Q: The target is a DUF4467 domain-containing protein from Bacillus.

Target sequence: MRRVLGCMVISAVALMSGCSNTYDKEIDKIISLESVKIKDAKKDIDKVERDKTCIKVYEDGRLIELNYKIRKGDSVSAYYKNIKGNYKWVVDSVAKATVNLEGKPVYQENNCE

Starting antibody Fv: VH: EVQLVESGGGVVQPGRSLRLSCAASGFTFSDSPMHWVRQAPGKGLEWVAVIKDKNFFTYYADSVKGRFTISRDNSKSTLYLQMNNLRAEDTAVYYCARETYTLTPPGEDYYQYIAYWGQGTLVTVSS VL: QSVLTQPPSVSAAPGQKVTISCSGSSSEIEDDDVSWYQQLPGTAPKLLIYDNDERPSGIPDRFSGSKSGTSATLGITGLQTGDEADYYCGTENYNGRAGVFGGGTKLTVL

Structure prediction before any mutation:
Amino acid sequence: MRRVLGCMVISAVALMSGCSNTYDKEIDKIISLESVKIKDAKKDIDKVERDKTCIKVYEDGRLIELNYKIRKGDSVSAYYKNIKGNYKWVVDSVAKATVNLEGKPVYQENNCE
Amino acid sequence: EVQLVESGGGVVQPGRSLRLSCAASGFTFSDSPMHWVRQAPGKGLEWVAVIKDKNFFTYYADSVKGRFTISRDNSKSTLYLQMNNLRAEDTAVYYCARETYTLTPPGEDYYQYIAYWGQGTLVTVSS
Amino acid sequence: QSVLTQPPSVSAAPGQKVTISCSGSSSEIEDDDVSWYQQLPGTAPKLLIYDNDERPSGIPDRFSGSKSGTSATLGITGLQTGDEADYYCGTENYNGRAGVFGGGTKLTVL
């Protein structure tokens, strides 16, 4: 699970495979991590679904932001910073201090409205 | 500097309730995950609960699930532990603890750990 | 079982060196980081080591930490009578959860 198979350690592998420089593995891992977090936190949902999550990738994958809704319509934001090839959840202040979140993401999926 | 001051401990009978508070100062409280850790007399440290952010992501040790509730009031920089249906085995010193982080230059290494502890408040549950 | 195993006690004379081990499951230690805490008699725990081998400001370099595989080690050199305390290892929070503490090691300086 924590083996570095993502863009940072084997970015050349992802590029060499001919994928469009997708962050698919990293995003799926982060969705799984956030799903464990929200399930354990006893929120109104028991998993985070990728296709219902606004996902933004910043600065060559250095930070990935998730935005999703829980049952009452409240939005949850979560930030995952790439630390030596492993994505770790970070508090908002760390994300903002280390990455320009006002800049354009290098990759984005789903409606981020 | 960083200060964590617990209060609300006391002697209670089994089945009763007690609410602990932890007053925090010297840091941006709303940015810090906060923990309760307890220590029964003569025993080791036992993690009890954590609250991670304003979305109330909370996690509990199995021994307290369903009986204890961790909460925070960021406007008052205060952490709480509501303890219901107390048992003799809940007798312990309860520590408020702050999780913090370190970023090493140029901000690439990020570590999270419990770094700051209050002096604790004693809860004694006896019949 | 997320239990970190420490020896119950260790002892050595002033000026000597001791090590305190902390063993866990492969998923708990290999995939996480380890902290060490000192608890002097009658006091709250104090952070000695974080991220396996880092010392916070104010911790003298005679305290050191390391991790290999499923085992972490706290080393203390130049033992002083003031080092007599309980020492705990703990995992660090990876997914926003607190980790697990070891059972503690009582250090006696003879």
């Amino acid at each position: 699970m924590r083996r570095v198979l993502g863009c940072m350690v084997i970015s050349a592998v992802a590029l060499m495979s001919g994928c469009s420089n997708t962050y698919d593995k990293e995003i799926d891992k982060i969705i799984s991590l956030e799903s464990v977090k929200i399930k354990d936190a006893k929120k109104d949902i028991d998993k985070v679904e990728r296709d219902k999550t606004c996902i933004k990738v910043y600065e060559d994958g250095r930070l990935i932001e998730l935005n999703y809704k829980i049952r009452k319509g409240d939005s949850v934001s979560a930030y995952y910073k790439n630390i030596k090839g492993n994505y770790k959840w970070v508090v908002d202040s760390v994300a903002k201090a280390t990455v320009n979140l006002e800049g354009k993401p290098v990759y984005q999926e789903n409606n981020c409205e | 500097e960083v200060q964590l001051v617990e209060s609300g401990g006391g002697v209670v009978q089994p089945g009763r309730s007690l609410r602990l508070s932890c007053a925090a100062s010297g840091f941006t409280f709303s940015d810090s995950p906060m923990h309760w850790v307890r220590q029964a007399p003569g025993k080791g440290l036992e993690w009890v609960a954590v609250i991670k952010d304003k979305n109330f992501f909370t996690y509990y040790a199995d021994s307290v699930k369903g009986r204890f509730t961790i909460s925070r009031d960021n406007s008052k920089s205060t952490l709480y532990l509501q303890m219901n249906n107390l048992r003799a085995e809940d007798t312990a010193v309860y520590y408020c603890a702050r999780e913090t982080y370190t970023l090493t230059p140029p901000g690439e290494d990020y570590y999270q750990y419990i770094a700051y502890w209050g002096q604790g408040t004693l809860v004694t549950v006896s019949s | 079982q997320s239990v970190l195993t420490q020896p119950p006690s260790v002892s050595a004379a002033p000026g000597q060196k001791v090590t305190i081990s902390c063993s866990g499951s492969s998923s708990e230690i290999e995939d996480d980081d380890v902290s060490w805490y000192q608890q002097l008699p009658g006091t709250a725990p104090k952070l000695l080591i974080y991220d396996n081998d880092e010392r916070p400001s104010g911790i003298p370099d005679r305290f050191s930490g390391s991790k290999s595989g499923t085992s972490a080690t706290l080393g203390i050199t130049g033992l002083q009578t003031g080092d007599e305390a309980d020492y705990y290892c703990g995992t660090e929070n990876y997914n926003g959860r607190a980790g697990v503490f070891g059972g503690g090691t009582k250090l006696t300086v003879l």

A: All structures and outcomes here are computed predictions about the interface, not measurements.

Q: Numbering sequentially along each chain, heavy Tyr110 in CDR-H3 rests against target Ile83, Val90 and Val94, while light Asn95 in CDR-L3 grazes target Leu33. How do heavy Tyr110Ile and light Asn95Phe together affect complex formation?

A: It is predicted to be disfavoured, so the start remains the reference, the design each candidate is built on and compared with. Heavy Ile110 meets target Lys81, Ile83, Val94 and Thr98, and light Phe95 lies against target Leu33. Heavy Asp31 loses its hydrogen bond to target Ser93. Neither replacement can be blamed alone.

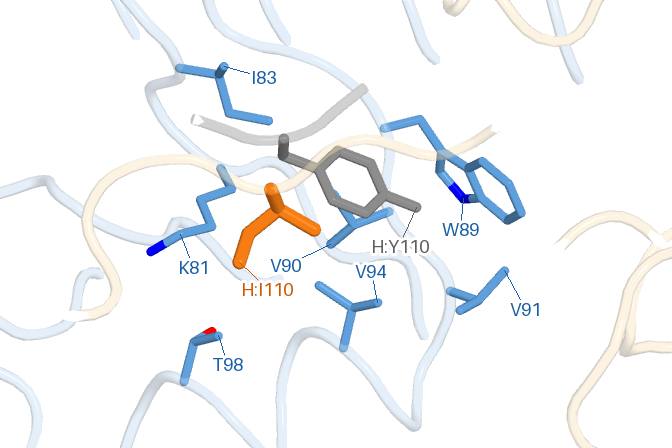
Heavy Tyr110Ile, with the old side chain gray, the new one orange, and target residues including Ile83, Val90 and Val94 blue. The close-ups each come from a single predicted structure, whose polar contacts are dashed; the discussion ignores those that don't recur across predictions.

Q: Heavy Phe56 in CDR-H2 brushes target Lys43, light Asp32 in CDR-L1 has no steady contact, and light Tyr94 in CDR-L3 leans on target Leu33. Does combining heavy Phe56Tyr, light Asp32Asn and light Tyr94Asp hurt binding?

A: No, it is predicted to help greatly, and this candidate becomes the reference. Heavy Tyr56 settles against target Lys43 and Val76, its backbone hydrogen-bonding to that lysine. Heavy Asp53 and Lys54 gain hydrogen bonds to the target backbone at Asp92 and Ser77, respectively. Neither new light residue holds a contact, which suggests a better-seated CDR-H2, though the replacements are not separated.

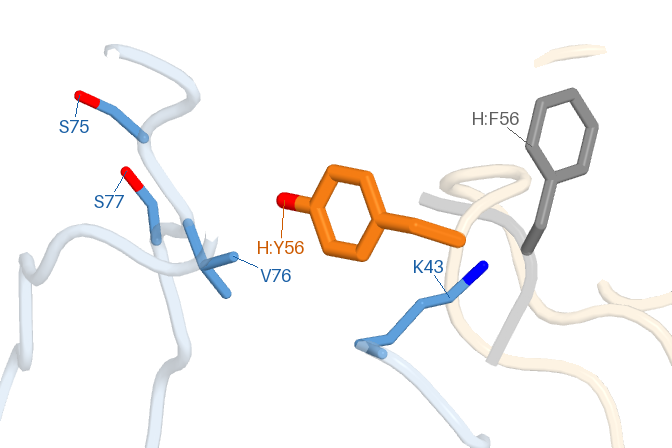
Heavy Phe56Tyr beside target Lys43, Val76 and Ser77.

Q: Heavy Asn55 in CDR-H2 only skims target Lys43. Is heavy Asn55Tyr beneficial, detrimental or neutral?

A: Strongly detrimental, as modelled. The tyrosine contacts target Val76 and Ser77 and forms hydrogen bonds with target Lys43 and Ser77. However, heavy Asp53 lets go of target Val91 and Asp92, so accommodating the ring may pull the loop off its other supports.

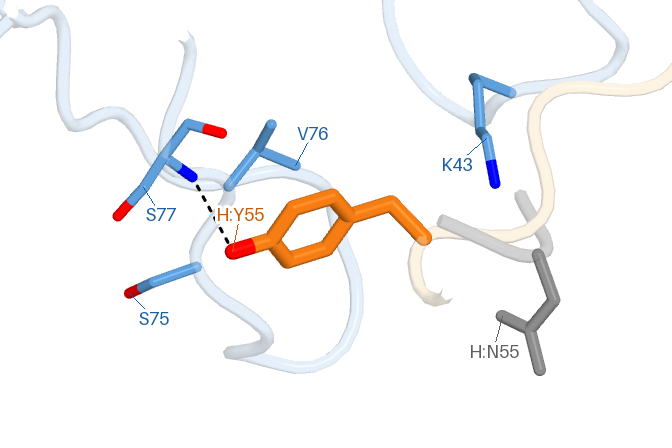
Heavy Asn55Tyr near target Lys43, Val76 and Ser77, with the old binder laid onto the new pose.

Q: Heavy Asp53 touches target Val91 and bonds to the backbone of target Asp92, despite their like charges. Does heavy Asp53Pro with heavy Asn55Tyr strengthen or weaken binding?

A: It is predicted to weaken it greatly. Heavy Tyr55 again reaches target Val76 and Ser77, but heavy Pro53 hardly meets target Trp89 and Val91, and heavy Lys54 and Tyr56 lose hydrogen bonds. Proline removes the charge repulsion without rescuing the tyrosine, perhaps because it also sacrifices the aspartate's contacts.

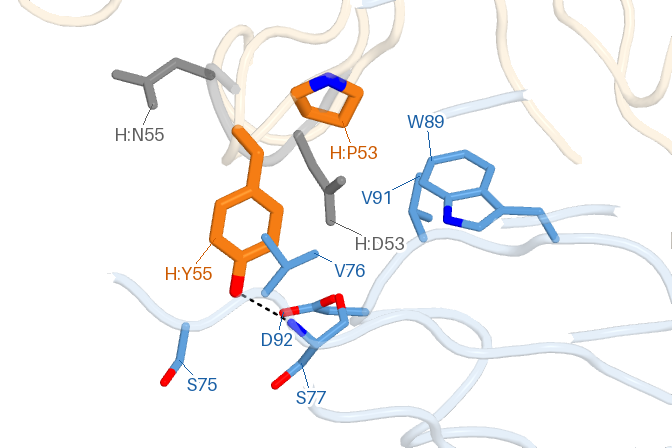
Heavy Asn55Tyr and Asp53Pro with target Val76, Ser77, Val91 and Asp92.

Q: Light Arg97 in CDR-L3 lies along target Lys37 and forms a salt bridge with target Asp40. Any binding benefit from light Arg97Phe?

A: None; it is a large predicted liability. The ring only grazes target Val36 and Asp40 and cannot pair with a carboxylate. Heavy Tyr59 also loses its hydrogen bond to the backbone of target Lys37, so the arginine probably helps position the antibody on this helix.

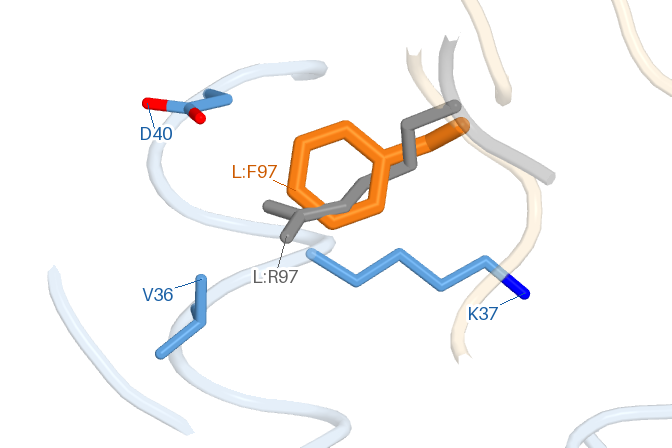
Light Arg97Phe facing target Val36, Lys37 and Asp40.

Q: Besides that backbone bond, heavy Tyr59 in CDR-H2 covers target Asp40 and Ala41. The backbone of heavy Pro106 in CDR-H3 bonds to target Arg62. With heavy Tyr59Lys and Pro106Val, would binding get stronger?

A: No, it is expected to weaken sharply. Heavy Lys59 scarcely reaches target Asp40, and heavy Val106 has no lasting contact. A flexible lysine seems a poor substitute for the ring even near an acid, although either replacement could drive the loss.

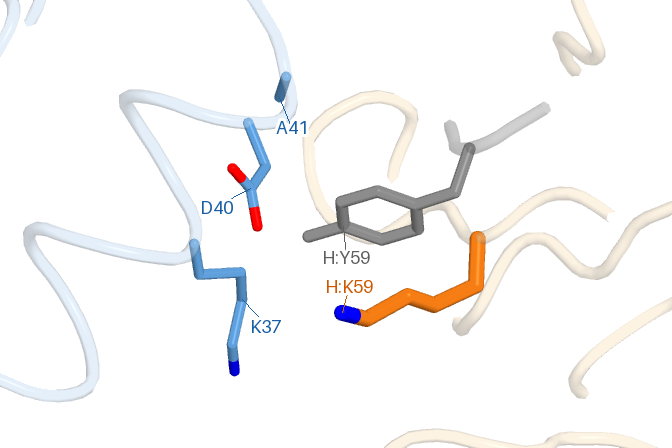
Heavy Tyr59Lys beside target Lys37, Asp40 and Ala41.

Q: Heavy Tyr101 in CDR-H3 sits against target Val94, and heavy Asn55 skims target Lys43. What do heavy Asn55Tyr and Tyr101Gln do to complex formation?

A: It is predicted to be strongly disfavoured. Heavy Gln101 touches target Val91 and bonds to its backbone, while heavy Tyr55 engages target Lys43, Val76 and Ser77. Heavy Asp53 again loses target Val91 and Asp92. This resembles heavy Asn55Tyr alone, making the tyrosine the likelier cause.

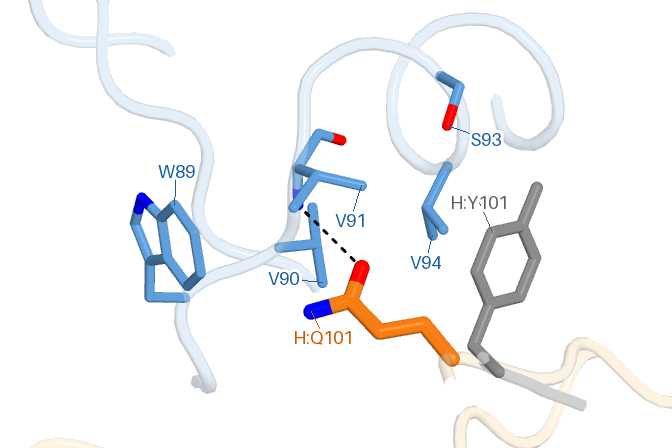
Heavy Tyr101Gln near target Val91, Ser93 and Val94.

Q: Heavy Lys52 in CDR-H2 rests on target Trp89, and heavy Tyr101 on target Val94. Does pairing heavy Lys52Leu with Tyr101Gln hurt binding?

A: No, predicted binding improves, and both enter the reference. Heavy Leu52 keeps the contact with target Trp89, and heavy Gln101 moves to target Val91. Heavy Tyr56 trades target Val76 for Ile70 and a hydrogen bond to target Asp44, while heavy Thr58 bonds to target Lys43. Leucine plausibly suits the indole by covering it without burying a charge, but the credit belongs to the pair.

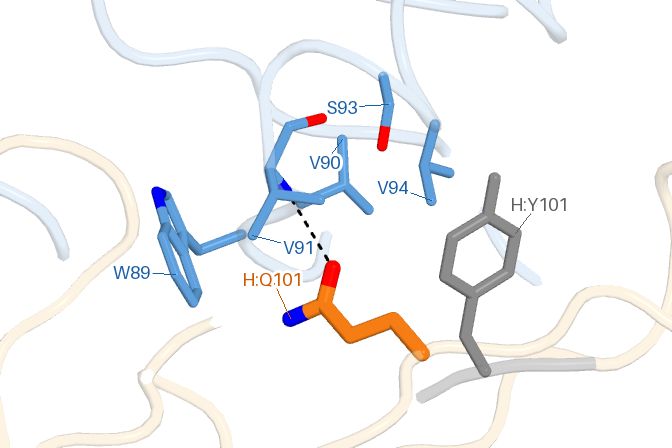
Heavy Tyr101Gln among target Trp89, Val91 and Val94.

Q: Salt bridges link heavy Asp109 in CDR-H3 to target Lys84, and light Arg97 to target Asp40. Which label fits heavy Asp109Pro with light Arg97Tyr: beneficial, detrimental or neutral?

A: Detrimental, by a wide predicted margin. Heavy Pro109 makes no steady contact, while light Tyr97 lies against target Lys37 and hydrogen-bonds to target Asp40. Heavy Glu108 picks up salt bridges to target Arg62 and Lys81, but these apparently cannot make up for the original charge pairs.

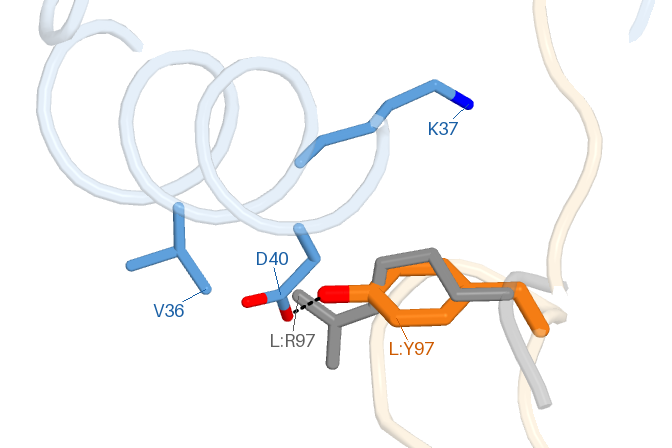
Light Arg97Tyr beside target Val36, Lys37 and Asp40.

Q: Heavy Leu103 in CDR-H3 nestles against target Lys81 and Val94, and heavy Asp109 pairs with target Lys84. Do heavy Leu103Gly and Asp109Ser strengthen or weaken binding?

A: They are predicted to weaken it greatly. Both new residues merely brush target Lys81, and the glycine keeps only a trace of contact with target Val94. Losing hydrophobic bulk and a salt bridge together is the likely cost, in unknown shares.

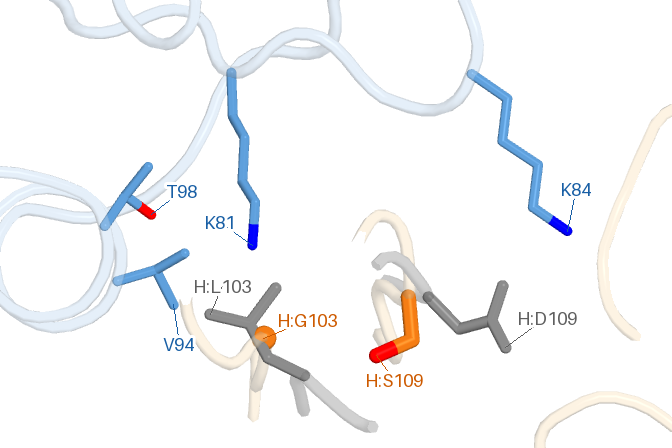
Heavy Leu103Gly and Asp109Ser with target Lys81, Lys84 and Val94.

Q: Heavy Glu108 in CDR-H3 has only glancing contact with target Ile83 and Lys84. Any benefit from heavy Glu108Gly?

A: None; it is a predicted liability. The glycine backbone bonds to target Lys81, but heavy Asp53, Lys54 and Thr58 lose their hydrogen bonds to the target. A more flexible CDR-H3 might alter how CDR-H2 sits; the local contacts alone do not explain the result.

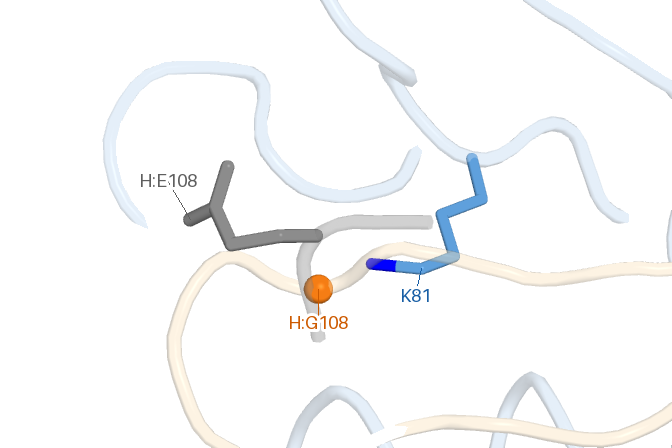
Heavy Glu108Gly next to target Lys81.

Q: Heavy Leu52 rests on target Trp89, and light Asn95 grazes target Leu33 and Trp89. If the binder carried heavy Leu52Tyr and light Asn95Tyr, would binding get stronger?

A: No, modelled binding becomes much weaker. Both rings meet target Trp89, and light Tyr95 also reaches target Lys37, but heavy Asp53 and Lys54 lose their bonds to the target backbone. Extra bulk around the tryptophan may displace CDR-H2.

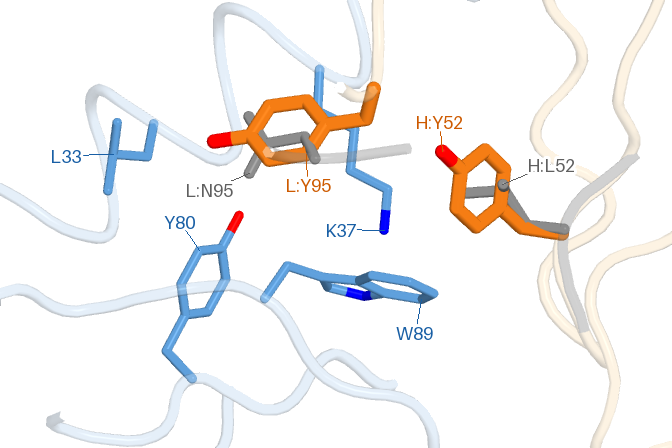
Light Asn95Tyr and heavy Leu52Tyr around target Leu33, Lys37 and Trp89.

Q: Heavy Lys54 in CDR-H2 bonds to the backbone of target Ser77 and forms a salt bridge with target Asp92. How does heavy Lys54Arg affect complex formation?

A: It is predicted to be disfavoured. Arginine bonds to the backbone of target Ser75 instead and gives up the salt bridge, while heavy Asp53 and Tyr56 lose hydrogen bonds. The charge is unchanged, so this site probably depends on lysine's reach and compact tip.

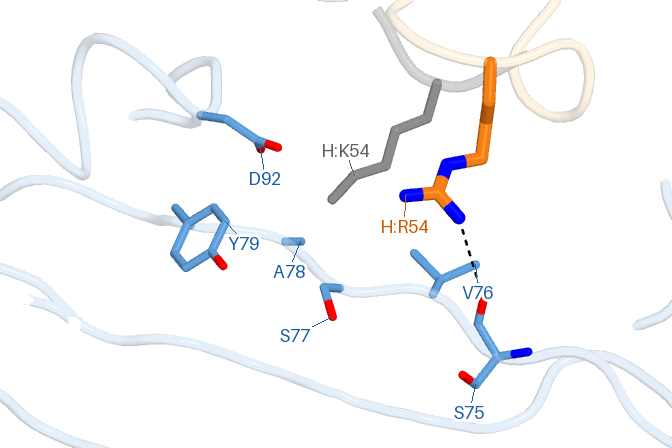
Heavy Lys54Arg among target Ser75, Ser77 and Asp92.

Q: Heavy Asp109 and light Arg97 still pair with target Lys84 and Asp40, respectively. Do heavy Asp109Met and light Arg97His hurt binding?

A: Yes, they are predicted to hurt it. Heavy Met109 lies against target Lys84, and light His97 turns to target Trp89. These contacts seem not to repay the lost salt bridges, even with heavy Glu108 now pairing with target Arg62.

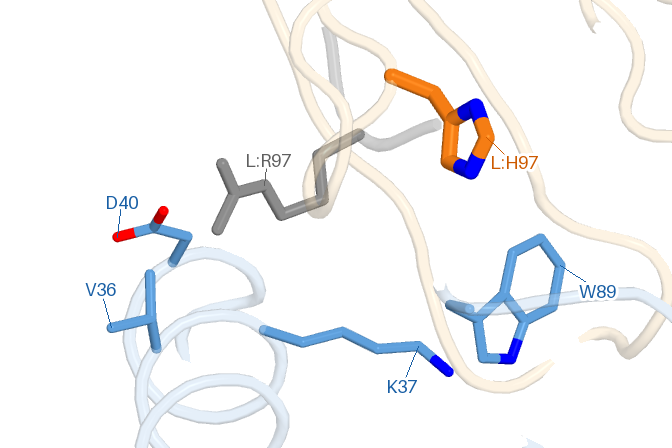
Light Arg97His near target Lys37, Asp40 and Trp89.

Q: Heavy Tyr56 touches target Ile70 and hydrogen-bonds with target Lys43 and Asp44, while heavy Tyr59 holds target Lys37, Asp40 and Ala41. Is heavy Tyr56Glu with Tyr59Gln beneficial, detrimental or neutral?

A: Severely detrimental in the prediction. The pose shifts: heavy Glu56 meets target Ile70 and Val76 and forms a salt bridge with target Arg71, while heavy Gln59 bonds to the target backbone at Val36 and Lys37. The rings may provide a shape that flexible polar side chains cannot reproduce.

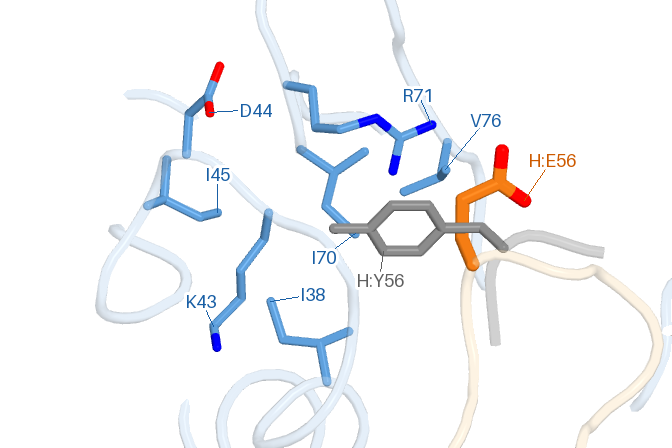
Heavy Tyr56Glu among target Lys43, Asp44, Ile70 and Arg71.

Q: Heavy Tyr110 covers target Ile83, Val90 and Val94. Does heavy Tyr110Ile alone strengthen or weaken binding?

A: Neither; predicted binding stays about the same, and the reference keeps tyrosine. Isoleucine covers the same residues, suggesting that this patch needs hydrophobic contact more than a ring. That casts suspicion on light Asn95Phe in the first candidate, although the reference has since changed.

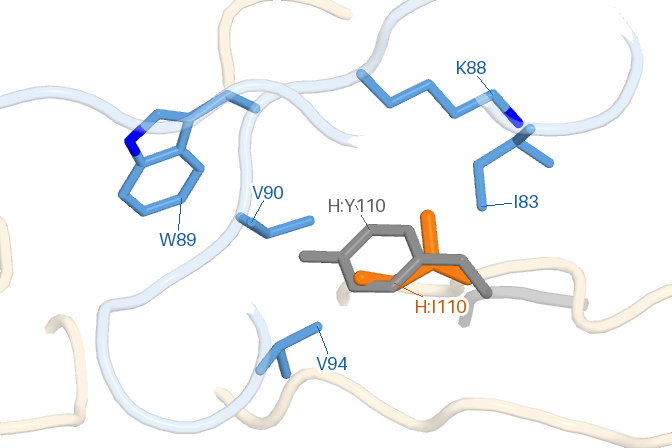
Heavy Tyr110Ile against target Ile83, Val90 and Val94.

Q: Heavy Asp31 in CDR-H1 sits against target Ser93. Any binding benefit from heavy Asp31Asn?

A: Yes, a predicted benefit, and it joins the reference. Asparagine keeps the same contact, and light Asn95 gains a hydrogen bond to the backbone of target Leu33. Removing a negative charge in the neighbourhood of target Asp92 may help, but the local contacts show no clear cause.

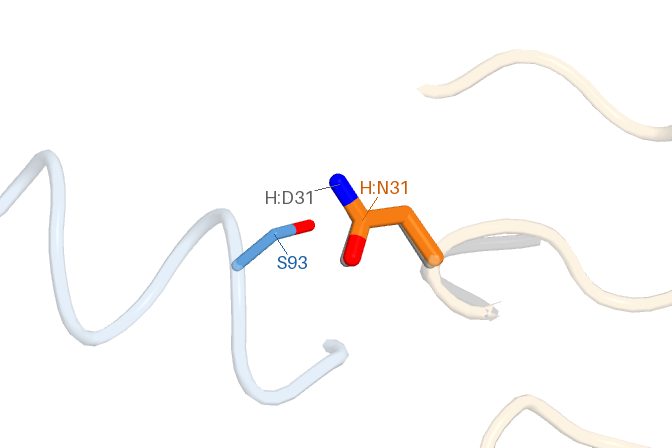
Heavy Asp31Asn beside target Ser93.

Q: Which design is best overall?

A: The one carrying heavy Asp31Asn, Lys52Leu, Phe56Tyr and Tyr101Gln with light Asp32Asn and Tyr94Asp. Its predicted binding is far better than the start's, and its interface is modelled with confidence.

Final sequence: VH: EVQLVESGGGVVQPGRSLRLSCAASGFTFSNSPMHWVRQAPGKGLEWVAVILDKNYFTYYADSVKGRFTISRDNSKSTLYLQMNNLRAEDTAVYYCARETQTLTPPGEDYYQYIAYWGQGTLVTVSS VL: QSVLTQPPSVSAAPGQKVTISCSGSSSEIEDNDVSWYQQLPGTAPKLLIYDNDERPSGIPDRFSGSKSGTSATLGITGLQTGDEADYYCGTENDNGRAGVFGGGTKLTVL

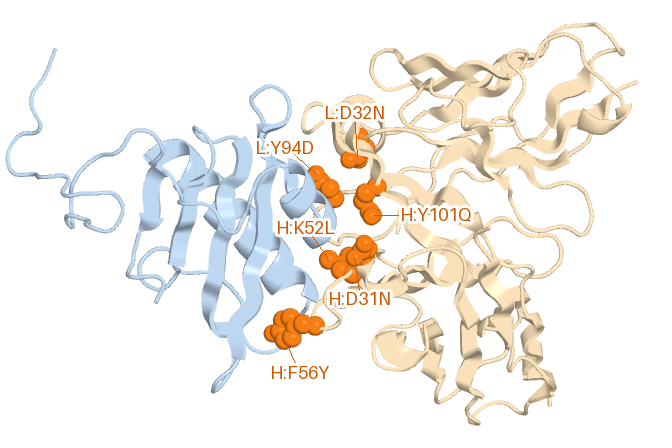
The whole final complex, with the target pale blue, the binder pale orange and side chains that differ from the start as orange spheres.

Q: What does this target want from a binder?

A: The predictions favour an interface led by the heavy chain, especially CDR-H2. They favour an aliphatic heavy Leu52 on target Trp89, heavy Asp53 and Lys54 bonded to the target backbone, and that lysine paired with target Asp92. Aromatic heavy Tyr56, Phe57 and Tyr59 cover the target stretch from Lys37 to Asp44, and neutral heavy Asn31 is preferred beside target Ser93.

In CDR-H3, they favour hydrophobic side chains at heavy 103 and 110 around target Val94, heavy Gln101 on target Val91, and an acid at heavy 109 facing target Lys84. Light Arg97 also looks worth keeping: every candidate replacing it fares worse, although its salt bridge is not among the final contacts.

They disfavour tyrosine at heavy 55, arginine at heavy 54, the glycines tried in CDR-H3, and paired rings crowding target Trp89. New local contacts tend not to pay when CDR-H2 loses its hydrogen bonds to the target backbone.